Scientist: The target is a bacterial aldehyde-activating protein, possibly just one domain of it. What site does the starting minibinder occupy?

Target sequence: MENTDNSTQHGRCLCGAVQFDATNAGTDFHACHCPMCRRWASGPLFAVNAESVVFSGEENLQRYASSDWAERGFCRQCGSNLFYFLKPANAYHLCVGAFDNAANFKIASEIFVDHQPAGYAFAGQHPRLTEQQVLEQFGSED

Starting binder sequence: SPQQFIIRVIVRVMREYGASAFDAAAFLRTMRARREKGRAASPEELIRFLRLILKKMEKKYDIDLRVRKRKDGTYDIDIRIRRKKNQ

In silico complex, binder last:
């Protein structure tokens, strides 16, 4: 039996030097309002977690060790941010704006909303969690 | 649930040993995303993640981890961490 549930979505940096194919990332993204994400993205970080990611143009992919636990990846040619990578989980959280079909994505939750600047809101109804709620409340989903 | 308990232990270790609040949130979101896709981590897989995390810490720390699964499916986890002597 060949594949089932195998969906692949393509993305790239602004200049095209770094590209990726992400498997089973879906189109439901999370917005992070934390100060680190805001400093990096100049706004909330919109990200999806992919089951697997294959990069091309890796010679142009720069990784910044944002902590002992994590890296943030970007294109060294054009500066486009592409992902946050969590080392212990071997997990990529890909920047939604890098996907070719980004216009089809929809917000599914917000985290660190206690850090969100005033003056804007996202449409729809979805969970909105403060920093404390995210860190303390994993069990509420079970 | 046993999964929730082990995840909280992992997050506590991460936060006590240098992970940012965002790093911890990313771990939690990863576990949730995998569950929503029908790929929830088993308790055994989560214990493996914990062991990998602790192994990375062994450069600076002496670590003693004891894990026991009880008959009711819950877990006892005892972690003792001491900073190594300066050399």
């Amino acid at each position: 039996m060949e594949n089932t549930d195998n969906s692949t979505q393509h993305g790239r940096c602004l200049c095209g030097a770094v590209q990726f194919d992400a498997t089973n990332a879906g189109t439901d993204f999370h917005a992070c309002h934390c100060p680190m994400c805001r400093r990096w993205a100049s706004g909330p970080l919109f990200a999806v977690n992919a089951e697997s990611v294959v990069f091309s143009g890796e010679e142009n992919l720069q990784r910044y060790a944002s902590s002992d636990w994590a890296e943030r990846g970007f294109c060294r040619q054009c500066g486009s941010n592409l992902f946050y990578f969590l080392k212990p989980a071997n997990a990529y959280h890909l920047c939604v704006g890098a996907f070719d079909n980004a216009a089809n994505f929809k917000i599914a939750s917000e985290i660190f909303v206690d850090h969100q600047p005033a003056g804007y809101a996202f449409a729809g109804q979805h969970p909105r969690l403060t920093e404390q709620q995210v860190l303390e409340q994993f069990g509420s989903e079970d | 649930s046993p999964q929730q308990f082990i995840i909280r232990v992992i997050v506590r270790v991460m936060r006590e040993y240098g992970a940012s609040a965002f790093d911890a949130a990313a771990f939690l979101r990863t576990m949730r995303a995998r569950r929503e896709k029908g790929r929830a981590a088993s308790p055994e897989e989560l214990i493996r993640f914990l062991r990998l995390i602790l192994k990375k810490m062994e450069k600076k720390y002496d670590i003693d981890l004891r894990v026991r699964k009880r008959k009711d499916g819950t877990y006892d986890i005892d972690i003792r961490i001491r900073r190594k002597k300066n050399q």

Colleague: The binder's second helix lies across target strands bearing Y84, L86 and H93. Its first helix reaches target F138 and the loop residue W69, while its third meets target W69 and P88. All structures and binding outcomes here are computer predictions, not measurements. Each variant is compared with the template, the best design so far.

Scientist: Binder A26, in the second helix, rests against target Y84. Compared with the template, does A26→F have improved binding?

Colleague: No, predicted binding is on a par, so alanine stays. The ring keeps target Y84 and adds H30, C32, H93 and I111, while binder Y17 loses its backbone hydrogen bond to target W69. There seems to be room for bulk, but no net reward.

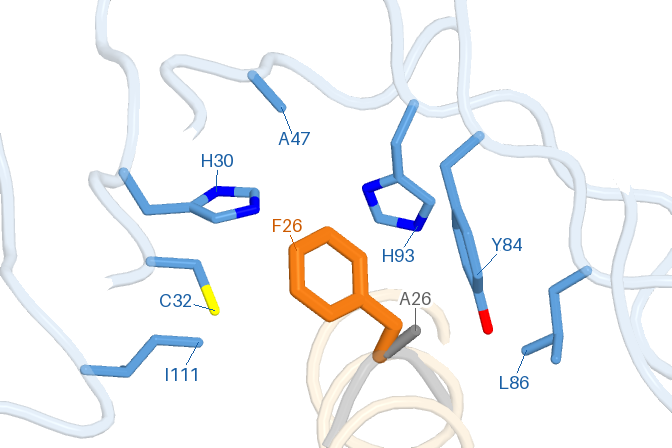
A26→F, with the old side chain gray, the new one orange, and target residues including H30, Y84 and H93 blue. These views use one predicted model apiece and draw its polar contacts as dashes; the description keeps to bonds found in a majority of the models.

Scientist: Binder S1, at the chain's tip, has no steady target contact. Does S1→N leave binding unchanged?

Colleague: Yes, it is unchanged in the prediction. Asparagine finds no lasting partner either, probably because this end lies outside the interface.

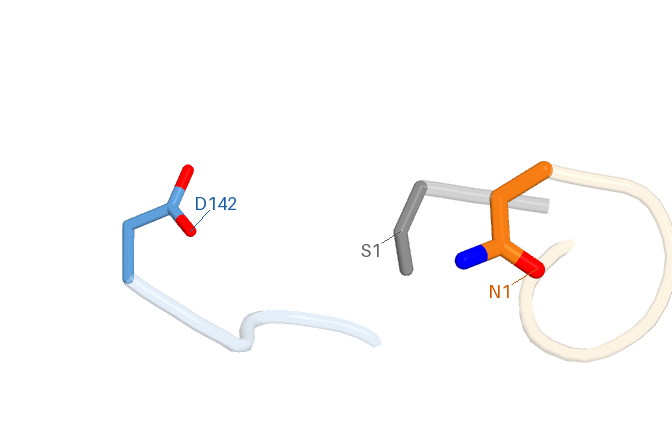
S1→N, shown with target D142.

Scientist: Binder R39, in a loop, forms a salt bridge with target E51. Would ordering R39→Q give me a better binder?

Colleague: No, an equivalent one is predicted. Neutral glutamine only grazes target E51, which suggests the salt bridge contributes little overall.

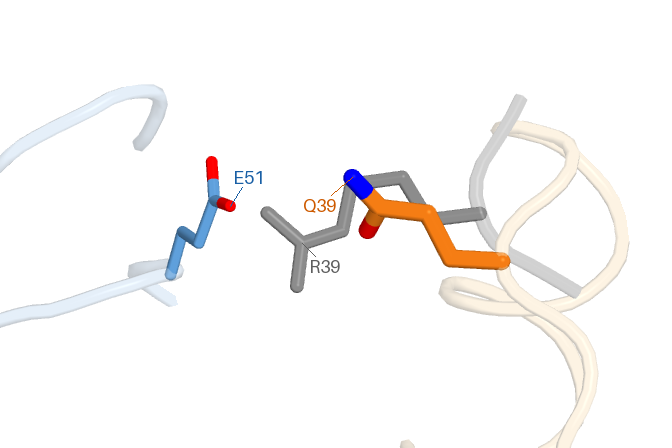
R39→Q, shown with target E51.

Scientist: Binder D23, in the second helix, hydrogen-bonds to target S67 and Y84. Does D23→E improve binding, or is it a liability?

Colleague: It's a predicted liability. Glutamate keeps the bond to target S67 and touches W69 and A70, but loses the bond to Y84, which also parts from binder A26. The charge is the same, so the extra length probably misplaces the carboxylate.

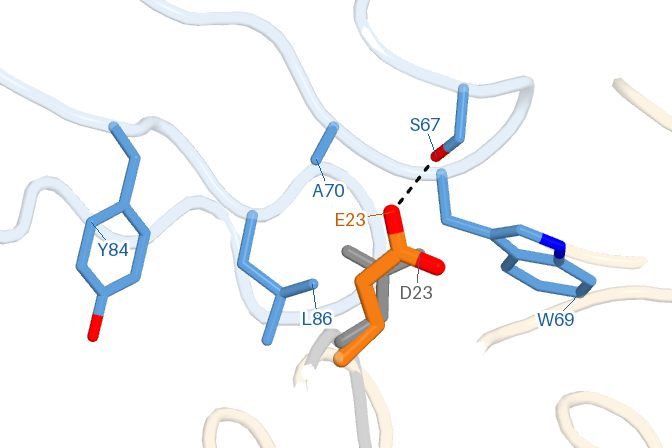
D23→E among target S67, W69, A70 and Y84.

Scientist: Binder K56, in the third helix, has no lasting target contact. Does K56→Q improve complementarity at the interface?

Colleague: No, modelled binding is unchanged. Glutamine brushes target D68, W69, K87 and P88, apparently too lightly to matter.

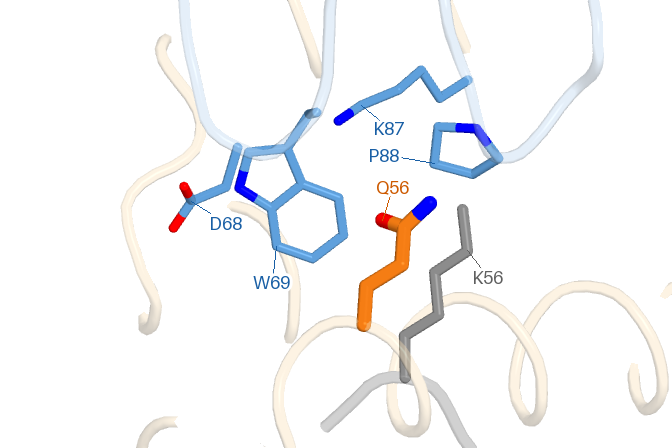
K56→Q with target D68, W69, K87 and P88.

Scientist: Binder R35, in the second helix, pairs its charge with target E141. Does R35→Y lose or gain affinity?

Colleague: Neither gain nor loss is predicted. Tyrosine makes no steady target contact, while binder T30 gains a hydrogen bond to target N49. Either that compensates, or the salt bridge is worth little.

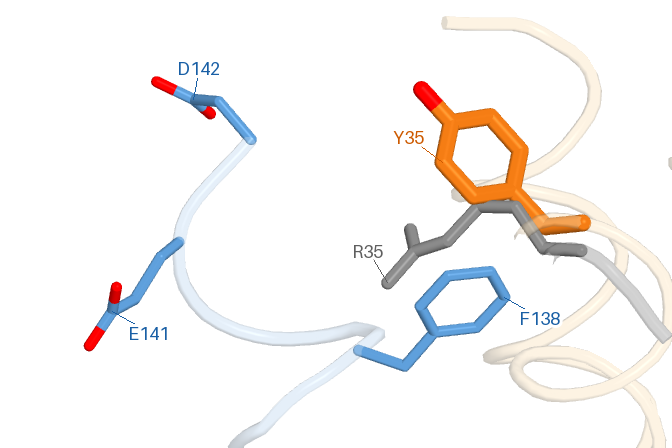
R35→Y with target F138, E141 and D142.

Scientist: Back to binder R39 and its salt bridge with target E51. Does R39→N bind better than the template?

Colleague: No, computed binding is level. Asparagine scarcely reaches target E51, and binder R34 loses its hydrogen bond to the backbone of target A89. As with glutamine, the charge pair looks dispensable.

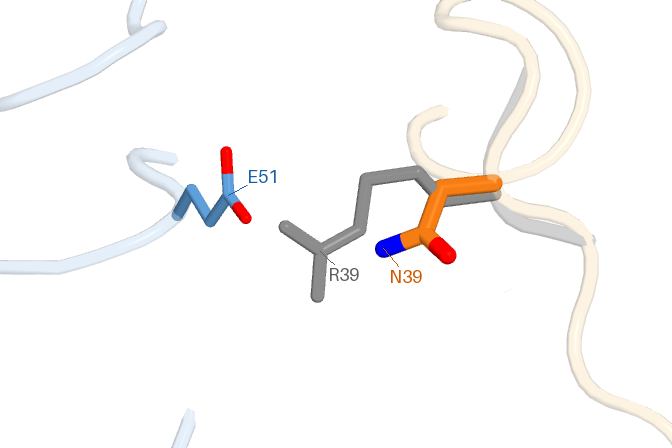
R39→N, shown with target E51.

Scientist: Does S1→G, at the binder's unengaged tip, leave binding unchanged?

Colleague: Yes, no shift is predicted. Glycine also stays clear of the target, so removing the side chain presumably sacrifices nothing.

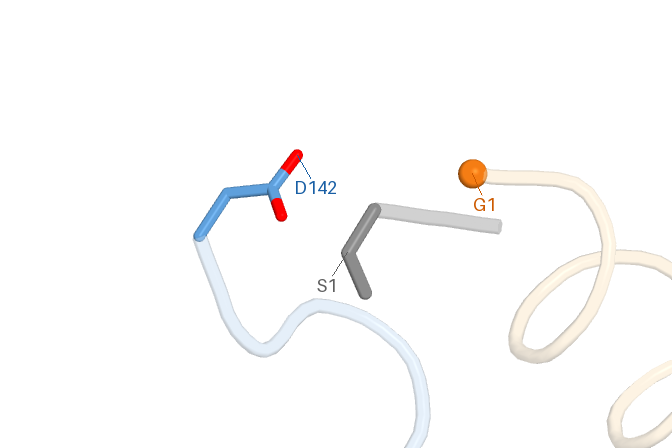
S1→G, shown with target D142.

Scientist: Binder I7, in the first helix, lies against target F138. Would ordering I7→M give me a better binder?

Colleague: Yes, a better binder is predicted, and this becomes the template. Yet methionine only skims target F138, so the contacts don't explain the gain. Its unbranched side chain generally suits a helix better than isoleucine's, which might contribute.

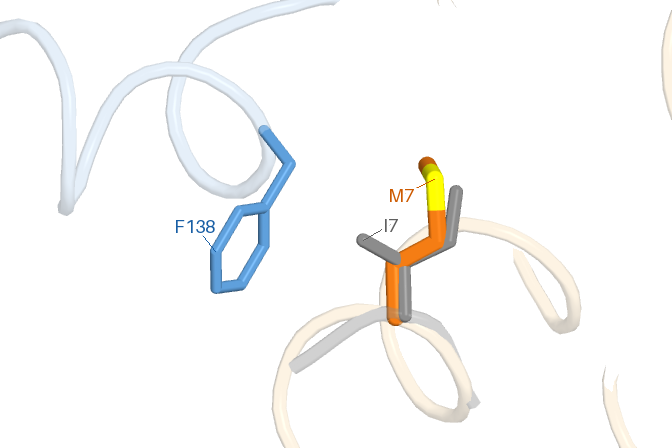
I7→M, shown with target F138.

Scientist: Binder A19, in the loop before the second helix, touches target W69. Is A19→F an improvement or a liability?

Colleague: A liability for predicted binding. Phenylalanine still meets target W69, but the backbone of binder Y17 loses its hydrogen bond to that residue, and binder K56 comes near the like-charged target K87. The larger ring may shift the fit around the tryptophan.

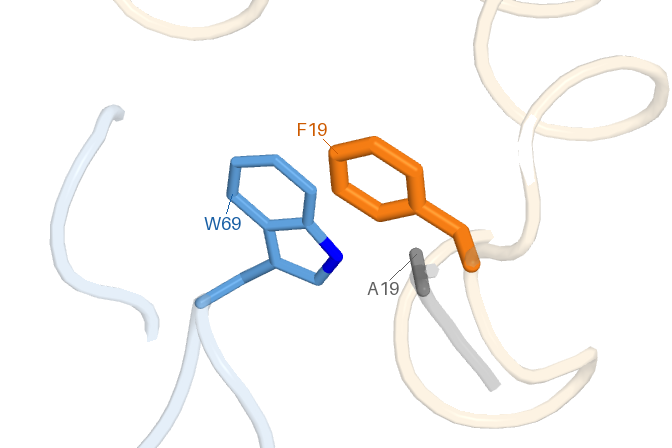
A19→F, shown with target W69.

Scientist: Binder L28, in the second helix, nestles against target L135 and F138. Does L28→I improve complementarity?

Colleague: No, expected binding is unchanged. Isoleucine keeps both partners and adds target Q137. Binder F27, R29 and M57 also gain contact with target A89, V134 and W69, respectively. Either hydrophobic isomer seems adequate, and extra contacts need not bring a benefit.

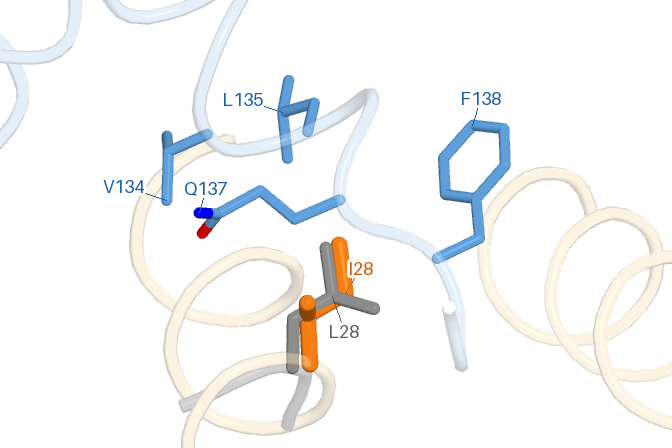
L28→I among target V134, L135, Q137 and F138.

Scientist: Binder D23 now touches target W69 as well as bonding to S67 and Y84. Does D23→I lose or gain affinity?

Colleague: It loses predicted affinity. Isoleucine contacts target W69 and A70 but cannot make either hydrogen bond. Binder F22 gains target R72, while binder Y17 loses its bond to target W69. Both replacements of this aspartate give up the bond to target Y84, suggesting that it matters.

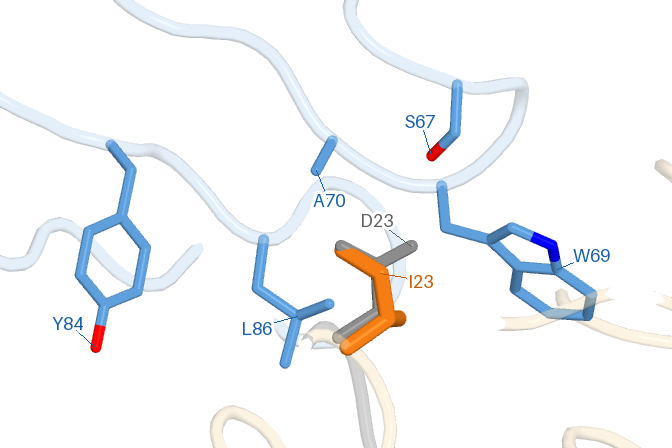
D23→I among target S67, W69, A70 and Y84.

Scientist: Binder L52, in the third helix, just grazes target P88. Does L52→I bind better than the template?

Colleague: No, modelled binding is on a par. Isoleucine has no steady target contact, and there is probably little to lose from so faint a touch.

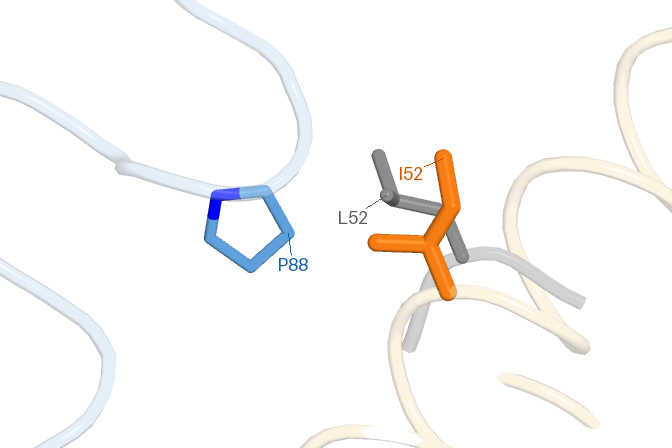
L52→I, shown with target P88.

Scientist: Binder V11, in the first helix, has no regular partner on the target. Does V11→K leave binding unchanged?

Colleague: No, predicted binding goes down. Lysine lies against target F138 and hydrogen-bonds to its backbone. Binder M14 and A24 also gain target F138, and binder A21 gains target L135. However, binder A25 loses target F112, and binder L28 loses target L135. Accommodating a charge beside this hydrophobic patch may cost more than the new bond returns.

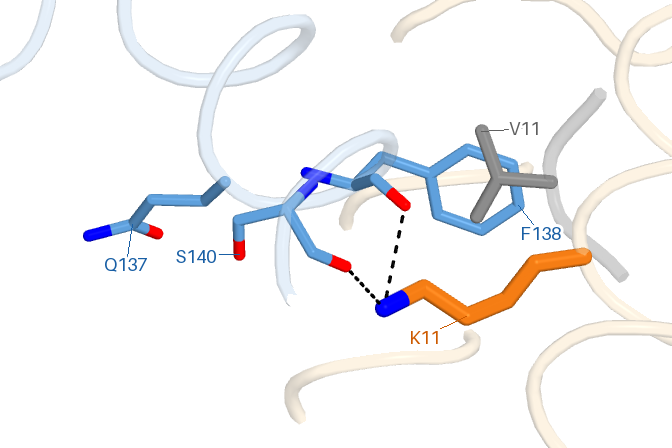
V11→K with target Q137, F138 and S140.

Scientist: In this template, binder S1 lightly brushes target D142. Would ordering S1→G now give me a better binder?

Colleague: No, the prediction is an equivalent binder. Glycine has no steady contact, and binder R32 loses a salt bridge with target E141. Neither interaction appears important.

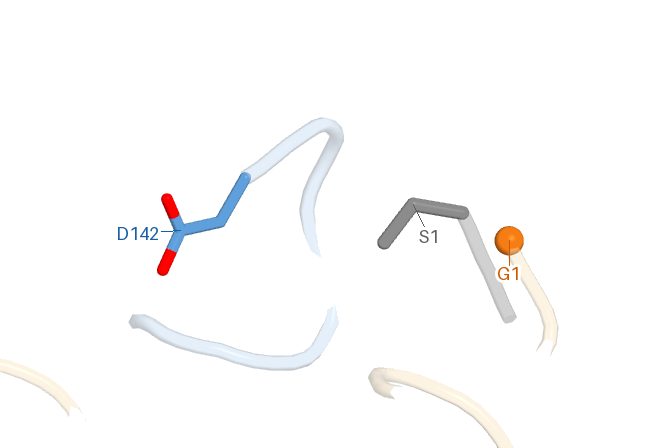
S1→G, shown with target D142.

Scientist: Binder K37, late in the second helix, hydrogen-bonds to the backbone of target N24. Does K37→R improve binding, or is it a liability?

Colleague: It improves predicted binding and joins M7 in the template. Arginine keeps that bond, adds bonds to the backbone and side chain of target N49, and leans on target E51. Its broad guanidinium group can bridge several acceptors, which probably outweighs the loss of the salt bridge between binder R32 and target E141.

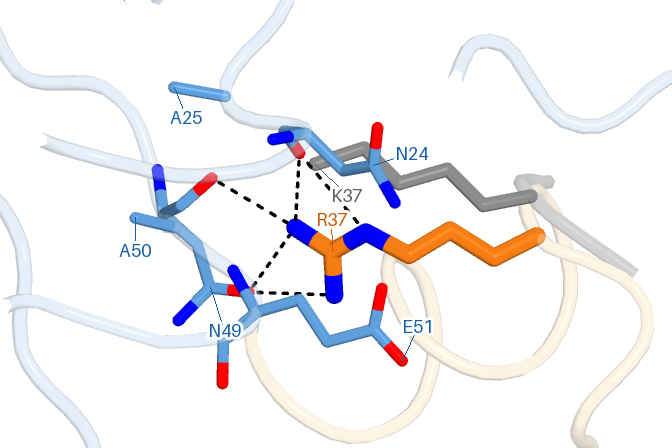
K37→R among target N24, N49 and E51.

Scientist: Binder R37 now engages target N24, N49 and E51. Does R37→S improve complementarity?

Colleague: No, computed binding worsens, so arginine stays. Serine loses all those partners, most likely because it is too short. Binder Q4 gains a hydrogen bond to the backbone of target F138, and binder A26 meets target H93, but these apparently cannot compensate.

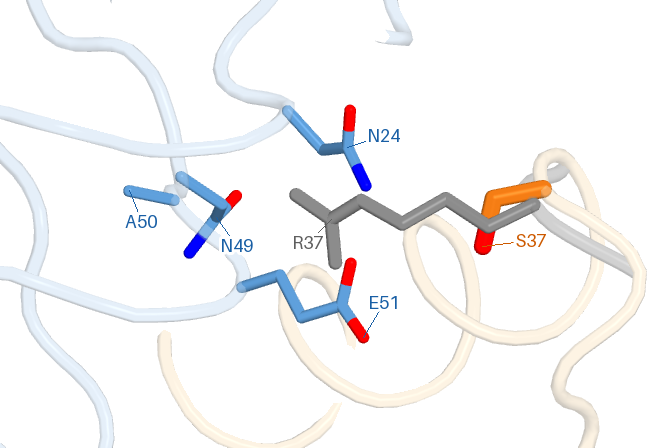
R37→S with target N24, N49, A50 and E51.

Scientist: Binder F49, in the third helix, sits against target P88 and A89. Does F49→M lose or gain affinity?

Colleague: It gains predicted affinity and is carried forward. Methionine keeps only target A89, but binder V11, R15 and S20 pick up target F138, L135 and M36, respectively. Binder Y17 and A19 lose their contacts with target W69, and binder K60 its salt bridge with target D68. A flexible side chain may let the whole binder settle differently, though the local contacts alone don't explain the gain.

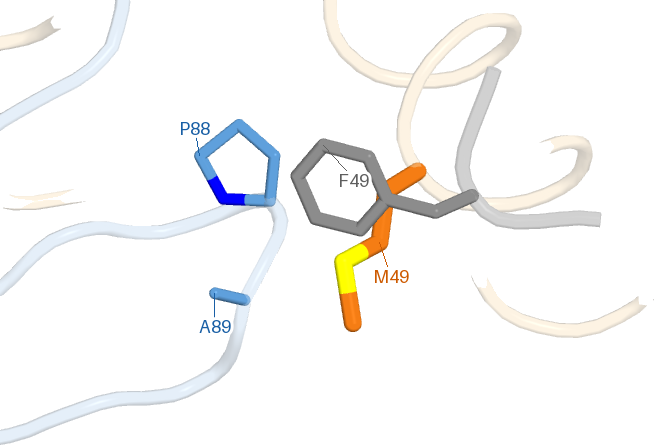
F49→M with target P88 and A89.

Scientist: Binder T30, midway along the second helix, touches target A91 and hydrogen-bonds to H93. Does T30→Y bind better than the template?

Colleague: No, predicted binding declines sharply. Tyrosine contacts target A89 and A91 but loses the bond to H93, which bonds to the backbone of binder A26 instead. Binder Y17 and A19 regain target W69, while binder R15, S20 and D23 lose target L135, M36 and W69, respectively. The ring is probably too large for this spot and displaces the binder.

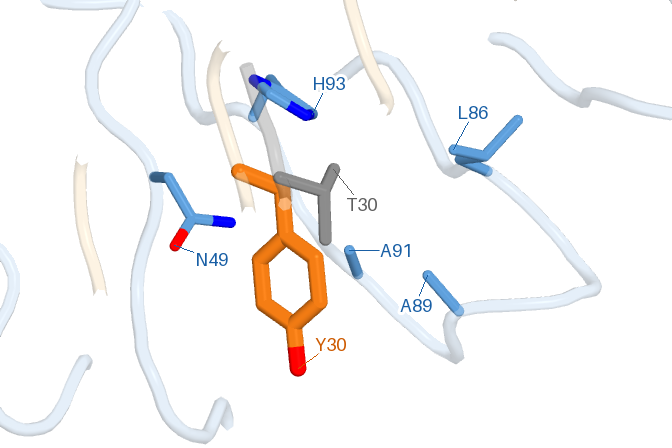
T30→Y among target A89, A91 and H93.

Scientist: Which design comes out best overall?

Colleague: The one carrying I7→M + K37→R + F49→M. Its predicted binding is far better than the start's, and its interface is modelled with confidence.

Its sequence is: SPQQFIMRVIVRVMREYGASAFDAAAFLRTMRARRERGRAASPEELIRMLRLILKKMEKKYDIDLRVRKRKDGTYDIDIRIRRKKNQ

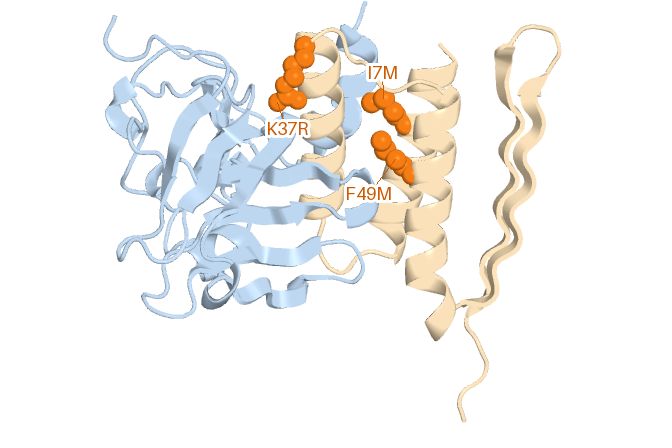
The whole final complex, with the target pale blue, the binder pale orange, and side chains that differ from the start as orange spheres.

Scientist: So what does this target want from a binder?

Colleague: The predictions favor a second helix with well-sized polar side chains: aspartate at binder position 23 for target S67 and Y84, compact threonine at 30 for target A91 and H93, and arginine at 37 to reach target N24 and N49.

Hydrophobic contacts surround these. Leucine or isoleucine at binder position 28 covers target L135 and F138, and methionine is favored at 7 and 49, for less certain reasons. Binder F22 lies against target C32, C34, C37 and Y84, and binder M14, I53 and M57 flank target W69, though no variant tests those positions.

The predictions disfavor large rings at binder positions 19 and 30, lysine at 11, a longer or nonpolar side chain at 23, and serine at 37. They are indifferent to the changes tried at 1, 26, 52 and 56, and to giving up the salt bridge at 35 or 39.